# Mutating a nanobody against a Bacillus thioredoxin domain-containing protein

Target, a thioredoxin domain-containing protein from the Bacillus cereus group: MKVMKFYQTPCTPCNMLVDTMSRLGVTADEEYNVKEEKGMEMAGEFGVVKTPVLILLDDTGAEVQRYQGVGQSKVTEIFTKRGLL

Starting nanobody, numbered sequentially along the chain: QVQLVESGGGLVQAGGSLRLSCAASGRNVTIFSVGWFRQAPGKERDIVAAIRLRRGSTYYADSVKGRFTISRDNAKNTVYLQMNSLKPEDTAVYYCNAVYSYPGSRDLSQSWGQGTQVTVSS

All structures and binding effects described here were computed, and none was measured.

Round 1. The starting binder, serving as the reference, had leucine 53 changed to arginine and leucine 108 to histidine. Leu53 had no steady contact, while Leu108 in CDR3 lay against the target's Met40, Ala43 and Gly44. The variant was predicted to lose heavily on affinity, and no reliable pose emerged. Polar histidine may have suited that nonpolar helical patch poorly, though Arg53 could also have been responsible.

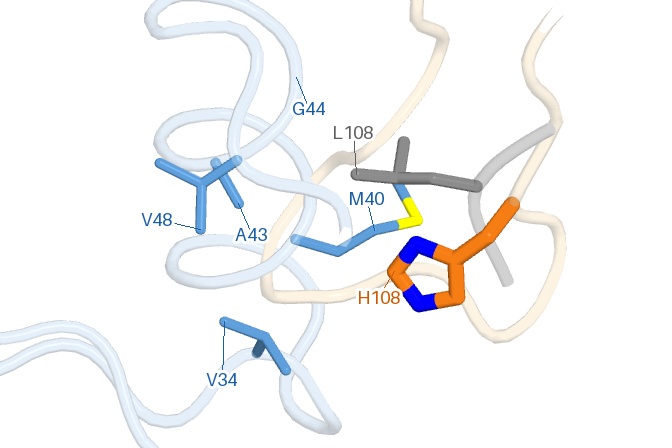
Leucine 108 (gray) to histidine (orange), laid onto the earlier pose beside target Met40, Ala43 and Gly44 (blue). Only one of the repeated predictions is pictured each time, with dashes for its possible hydrogen bonds; only those that persist from model to model count as bonds in the text.

Round 2. Phenylalanine 32 in CDR1, which touched the target's Glu41, Gly44 and Glu45, went to tyrosine, and tyrosine 59 in CDR2, which rested on target Glu63, went to asparagine. The pair seemed to favor complex formation in the model and became the reference. Tyr32 kept Glu41 and Gly44, and Asn59 hydrogen-bonded to the Glu63 backbone. The binder's Arg54 gained a backbone hydrogen bond to Glu45, which Arg55 now touched. These added polar contacts may explain the gain.

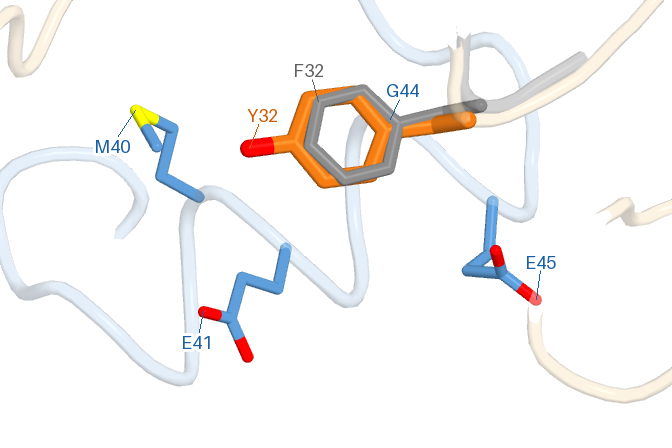
Phenylalanine 32 to tyrosine, with target Glu41, Gly44 and Glu45.

Round 3. Tyrosine 32 went to threonine and asparagine 59 back to tyrosine, altering the residues that met the target's Glu41, Gly44 and Glu63. This form was predicted to grip far less tightly than the reference and had no dependable pose. Since the starting binder had accommodated Tyr59, suspicion fell on the β-branched Thr32, or on the combination.

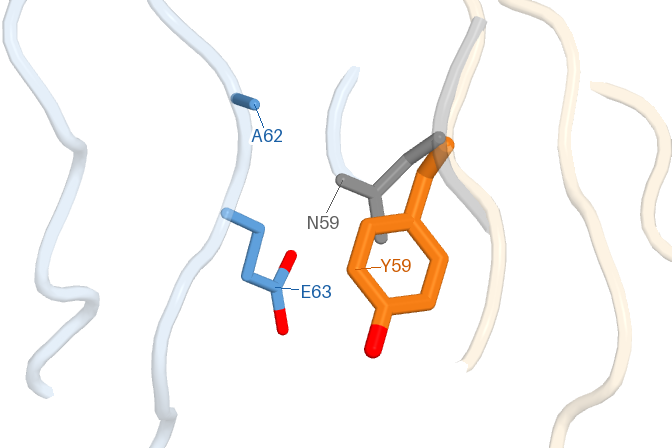
Asparagine 59 to tyrosine, laid onto the earlier pose near target Ala62 and Glu63.

Round 4. Serine 33 went to histidine and arginine 52 to glycine. Ser33 had hydrogen-bonded to the target's Gly44 backbone and touched Glu45, while Arg52 lay on Glu45 and Phe46. The model expected binding to rise, and this became the reference. His33 settled against target Phe46 and Gly47. Gly52 only grazed Glu45, but the binder's Gly56 and Ser57 formed backbone hydrogen bonds to it, with another bond from the serine side chain. Removing the arginine plausibly let CDR2 close around this glutamate, outweighing the loss of Arg54's salt bridge to Glu41 and Asn59's hydrogen bond.

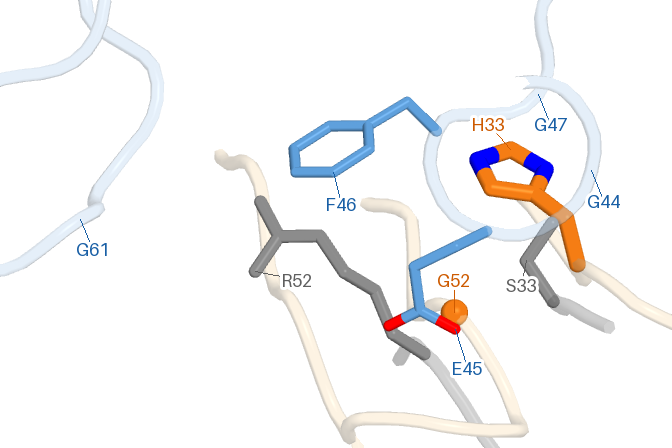
Serine 33 to histidine and arginine 52 to glycine, with target Glu45, Phe46 and Gly47.

Round 5. Glycine 52, barely in reach of target Glu45, returned to arginine, and asparagine 59, on target Glu63, returned to tyrosine. Engagement was predicted to be impaired relative to the reference. Tyr59 still touched Glu63, and Arg52 lay on Glu45 and Phe46 and formed a salt bridge with Glu63, although close to the target's like-charged Arg66. The bonds from binder Gly56 and Ser57 to Glu45 vanished, suggesting that they were worth more than the new bridge.

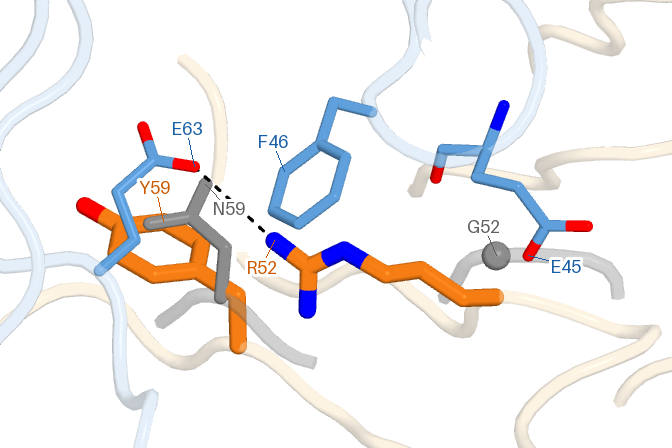
Glycine 52 to arginine and asparagine 59 to tyrosine, with target Glu45, Phe46 and Glu63.

Round 6. Glycine 52 went to lysine and serine 57 to tyrosine. Both had met target Glu45, the glycine faintly and the serine through hydrogen bonds, and the serine also touched Phe46. Computationally, the variant bound very unfavorably compared with the reference. Lys52 reached Glu45 and Phe46, but Tyr57 found no steady contact, and binder Arg54 and Gly56 lost their backbone bonds to Glu45. The added bulk probably disrupted the loop's fit.

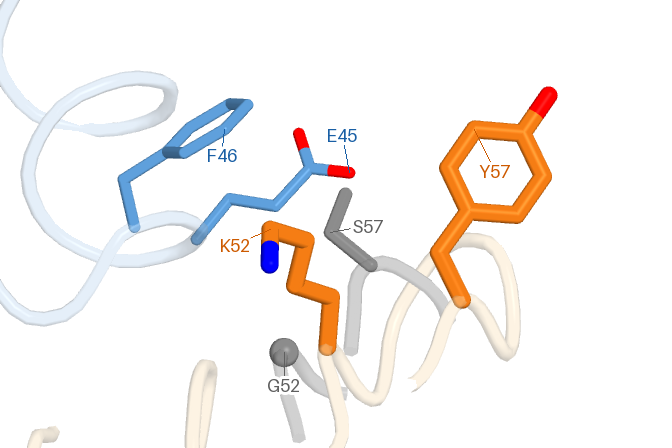
Serine 57 to tyrosine and glycine 52 to lysine, with target Glu45 and Phe46.

Round 7. In CDR3, serine 101, which grazed target Met40, went to glutamate, and arginine 106, which lay on target Glu37 and Met40, went to phenylalanine. The variant lost by a wide margin on predicted affinity. Glu101 touched Met40, but Phe106 scarcely did, and binder Asp107 lost its salt bridge to target Lys35. Both mutations made the loop more negative, which likely suited this glutamate-rich helix poorly.

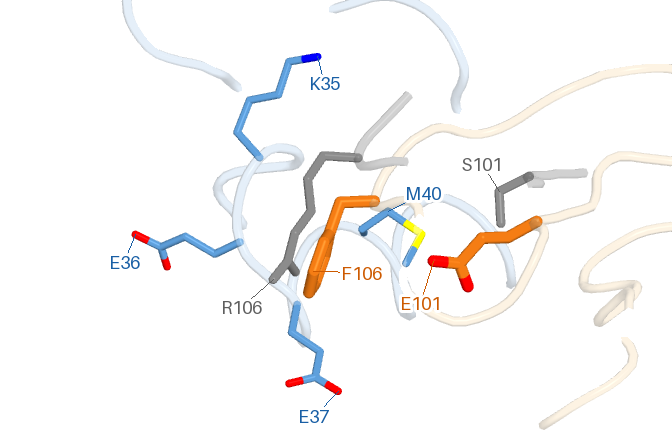
Arginine 106 to phenylalanine and serine 101 to glutamate, with target Lys35, Glu37 and Met40.

Round 8. Tyrosine 32, on target Glu41 and Gly44, went to asparagine, and asparagine 59, on target Glu63, went to arginine. The computation indicated that the pair favored complex formation, and it became the reference. Arg59 formed a salt bridge with Glu63, despite also lying against target Arg66. Asn32 touched only Gly44, while binder Arg54 and Arg55 both formed salt bridges with Glu41. The smaller residue 32 may have opened access to that glutamate, although the two mutations were not tested separately.

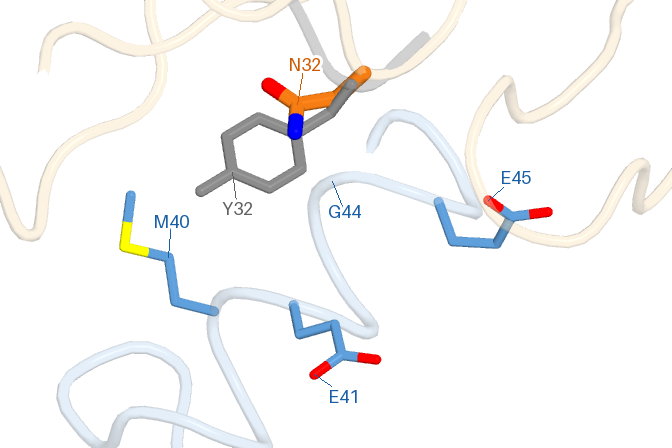
Tyrosine 32 to asparagine, with target Glu41 and Gly44.

Round 9. Arginine 55 went to methionine and valine 99 to threonine. Arg55 had a salt bridge to target Glu41 and lay along Met42 and Glu45, while Val99 touched target Gly47 and Val49. This form was predicted to grip about as tightly as the reference, which was retained. Met55 kept the packing and a backbone bond to Glu45, suggesting that chain length mattered more here than charge. Thr99 lost Val49, but binder Gln110 picked it up.

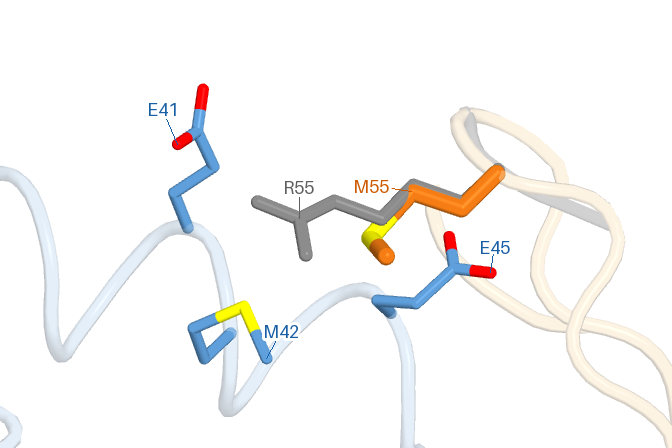
Arginine 55 to methionine, with target Glu41, Met42 and Glu45.

Round 10. Asparagine 32, on target Gly44, went to lysine, and aspartate 107, paired with target Lys35, went to glutamine. The model expected binding to hold, and the reference stayed. Lys32 still touched Gly44, whereas Gln107 merely brushed Met40. The salt bridges from binder positions 107 and 55 disappeared, perhaps offset by new hydrogen bonds from binder His33 to the backbone of Glu45 and Gly47.

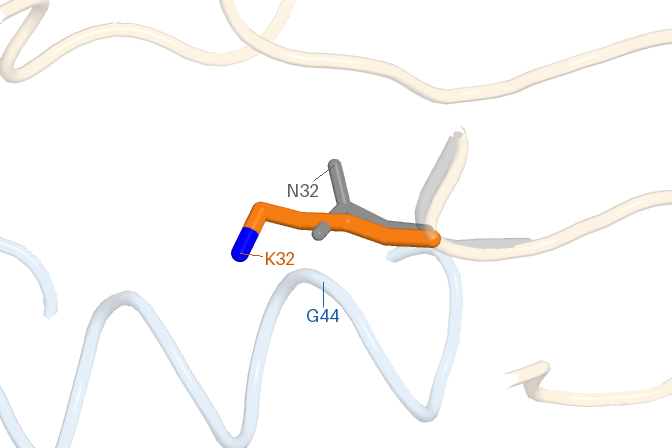
Asparagine 32 to lysine, with target Gly44.

Round 11. Asparagine 32, on target Gly44, went to serine, and arginine 106, on target Glu37 and Met40, went to lysine. Engagement was predicted to be severely impaired, and no credible pose was found. Lysine preserved the charge, so arginine's broad guanidinium group may have mattered, but Ser32 could equally have caused the loss.

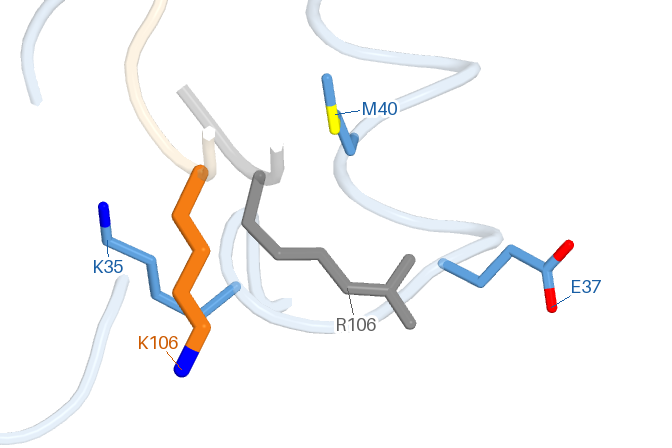
Arginine 106 to lysine, laid onto the earlier pose near target Glu37 and Met40.

Round 12. Glycine 52, at the edge of target Glu45, went to alanine, and arginine 59, paired with target Glu63, went to tyrosine. In the computation, this binder compared very unfavorably with the reference. Ala52 pressed on Glu45, and Tyr59 touched Glu63 without a salt bridge. Binder Arg54 lost its backbone bond to Glu45 and Arg55 its bridge to Glu41. Even a methyl group may have crowded the loop, compounding the lost charge.

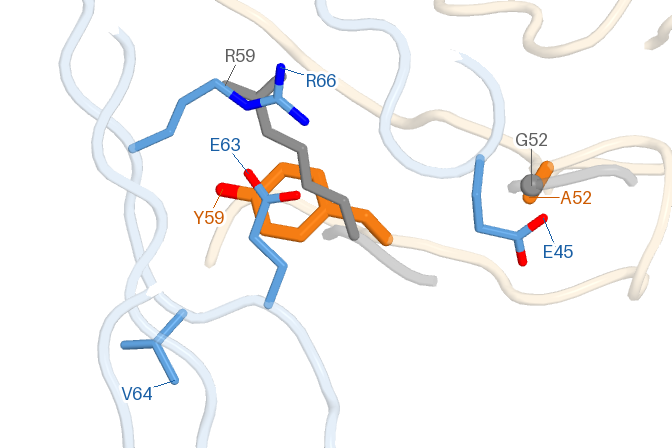
Arginine 59 to tyrosine and glycine 52 to alanine, with target Glu45, Glu63 and Arg66.

Round 13. Serine 57, hydrogen-bonded to target Glu45, went to aspartate, and arginine 59, paired with target Glu63, went to glutamate. The variant lost badly on predicted affinity and yielded no trustworthy pose. Each mutation put a carboxylate where a target carboxylate had been bound, making repulsion the likely cause.

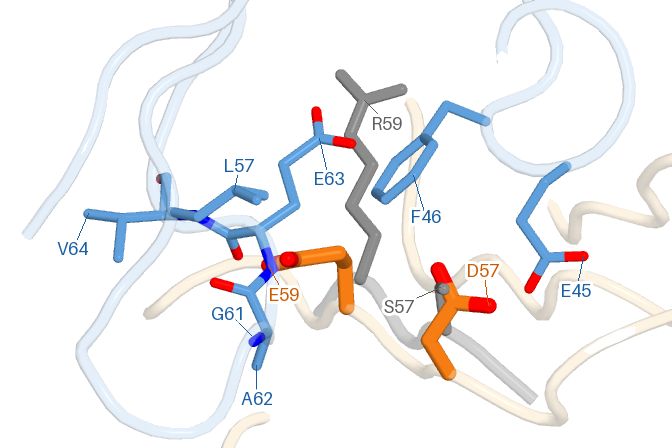
Arginine 59 to glutamate and serine 57 to aspartate, laid onto the earlier pose near target Glu45 and Glu63.

Round 14. Glycine 52, which grazed target Glu45, went to glutamate, and glycine 56, whose backbone bonded to it, went to asparagine. The pair seemed strongly to disfavor complex formation in the model, which could not place the binder reliably. Glu52 may have repelled Glu45, and either side chain could have strained the turn.

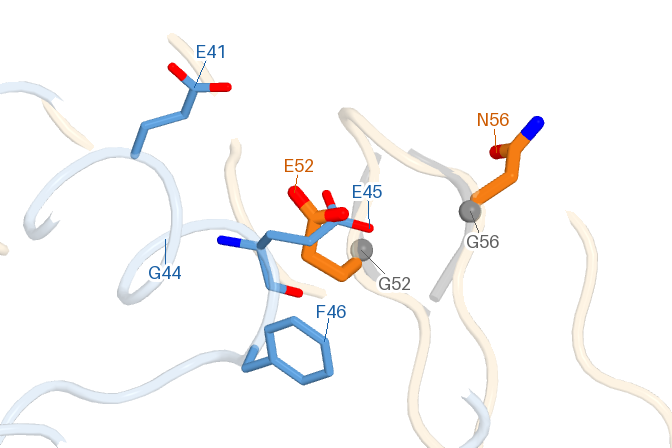
Glycine 52 to glutamate and glycine 56 to asparagine, laid onto the earlier pose near target Glu45.

Round 15. Leucine 53, in faint contact with target Glu45, went to glycine, and glycine 56, bonded to that glutamate, went to arginine. This form was predicted to grip much less tightly than the reference. Both new residues made backbone bonds to Glu45, but binder Arg54 lost its packing on Glu41 and Arg55 its salt bridge there. The loop may have shifted, though these changes hardly explained so large a loss.

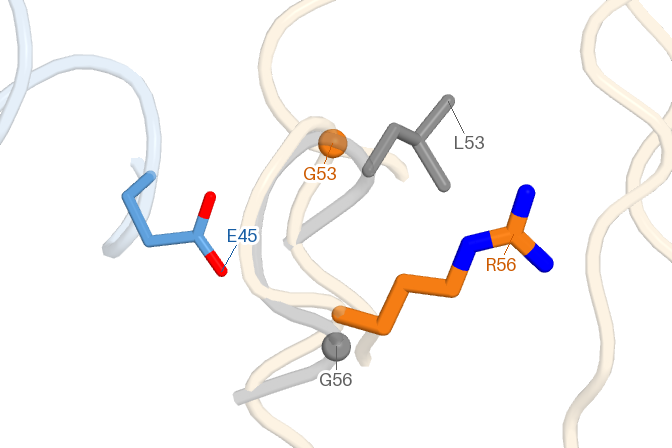
Glycine 56 to arginine and leucine 53 to glycine, with target Glu45.

Round 16. Arginine 55, which met target Glu41, Met42 and Glu45, went to glycine, and threonine 58, bonded backbone to backbone with target Glu63, went to leucine. The model expected binding to fall. Both positions kept their backbone bonds, but the side-chain contacts of residue 55 were gone, as was binder Ser57's side-chain bond to Glu45. Since methionine had been tolerated at 55, lost packing was a plausible cause.

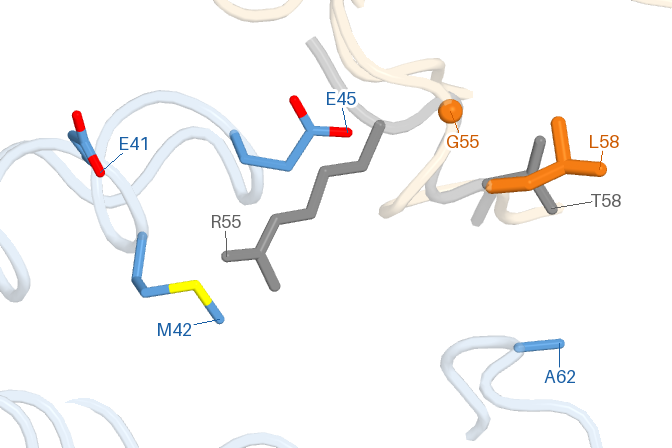
Arginine 55 to glycine and threonine 58 to leucine, with target Glu41, Met42 and Glu45.

Round 17. Glycine 52, just touching target Glu45, went to alanine, and glycine 56, bonded to it, went to isoleucine. Engagement was predicted to be greatly impaired. Ala52 lay on Glu45, but Ile56 had no steady contact. Binder Arg54 lost its backbone bond to Glu45, and Arg55 left Glu41 and Met42. The turn probably needed glycine's small size and backbone freedom.

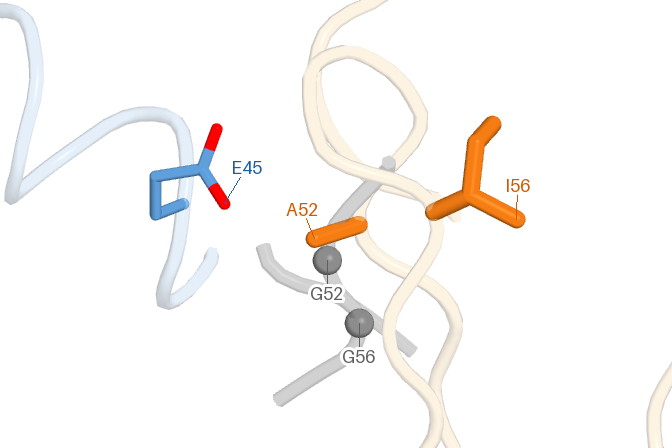
Glycine 52 to alanine and glycine 56 to isoleucine, with target Glu45.

The best design was that of round 8, which carried Asn32, His33, Gly52 and Arg59. It had a confidently modelled interface and was predicted to bind far better than the start.

Final sequence: QVQLVESGGGLVQAGGSLRLSCAASGRNVTINHVGWFRQAPGKERDIVAAIGLRRGSTRYADSVKGRFTISRDNAKNTVYLQMNSLKPEDTAVYYCNAVYSYPGSRDLSQSWGQGTQVTVSS

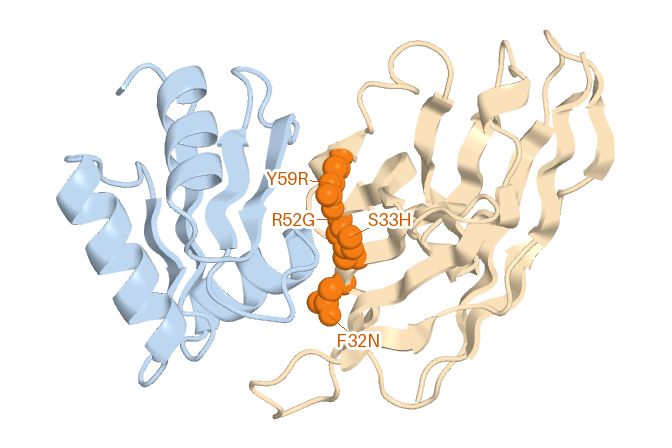
The final complex, with the target pale blue, the binder pale orange and side chains that differ from the start as orange spheres.

Overall, the predictions favored a CDR2 loop that held target Glu45 through the backbone of binder residues 54 to 57 and the Ser57 hydroxyl, with glycines at 52 and 56. Around it, they favored Arg54 at target Glu41, Arg59 at Glu63 beside the Thr58 backbone bond, and a long side chain at 55 along Met42. In CDR1, the best design placed Asn32 on target Gly44 and His33 on Phe46 and Gly47. In CDR3, it kept Arg106 on target Glu37 and Met40, and nonpolar Leu108 on Met40, Ala43 and Gly44, while Val99 and Asp107 appeared replaceable.

The predictions argued against new acidic residues facing the target's glutamates, side chains at binder positions 52 and 56, bulk at 57, and stripping the side chain from 55. Because mutations always came in pairs, each single-position preference remained an inference.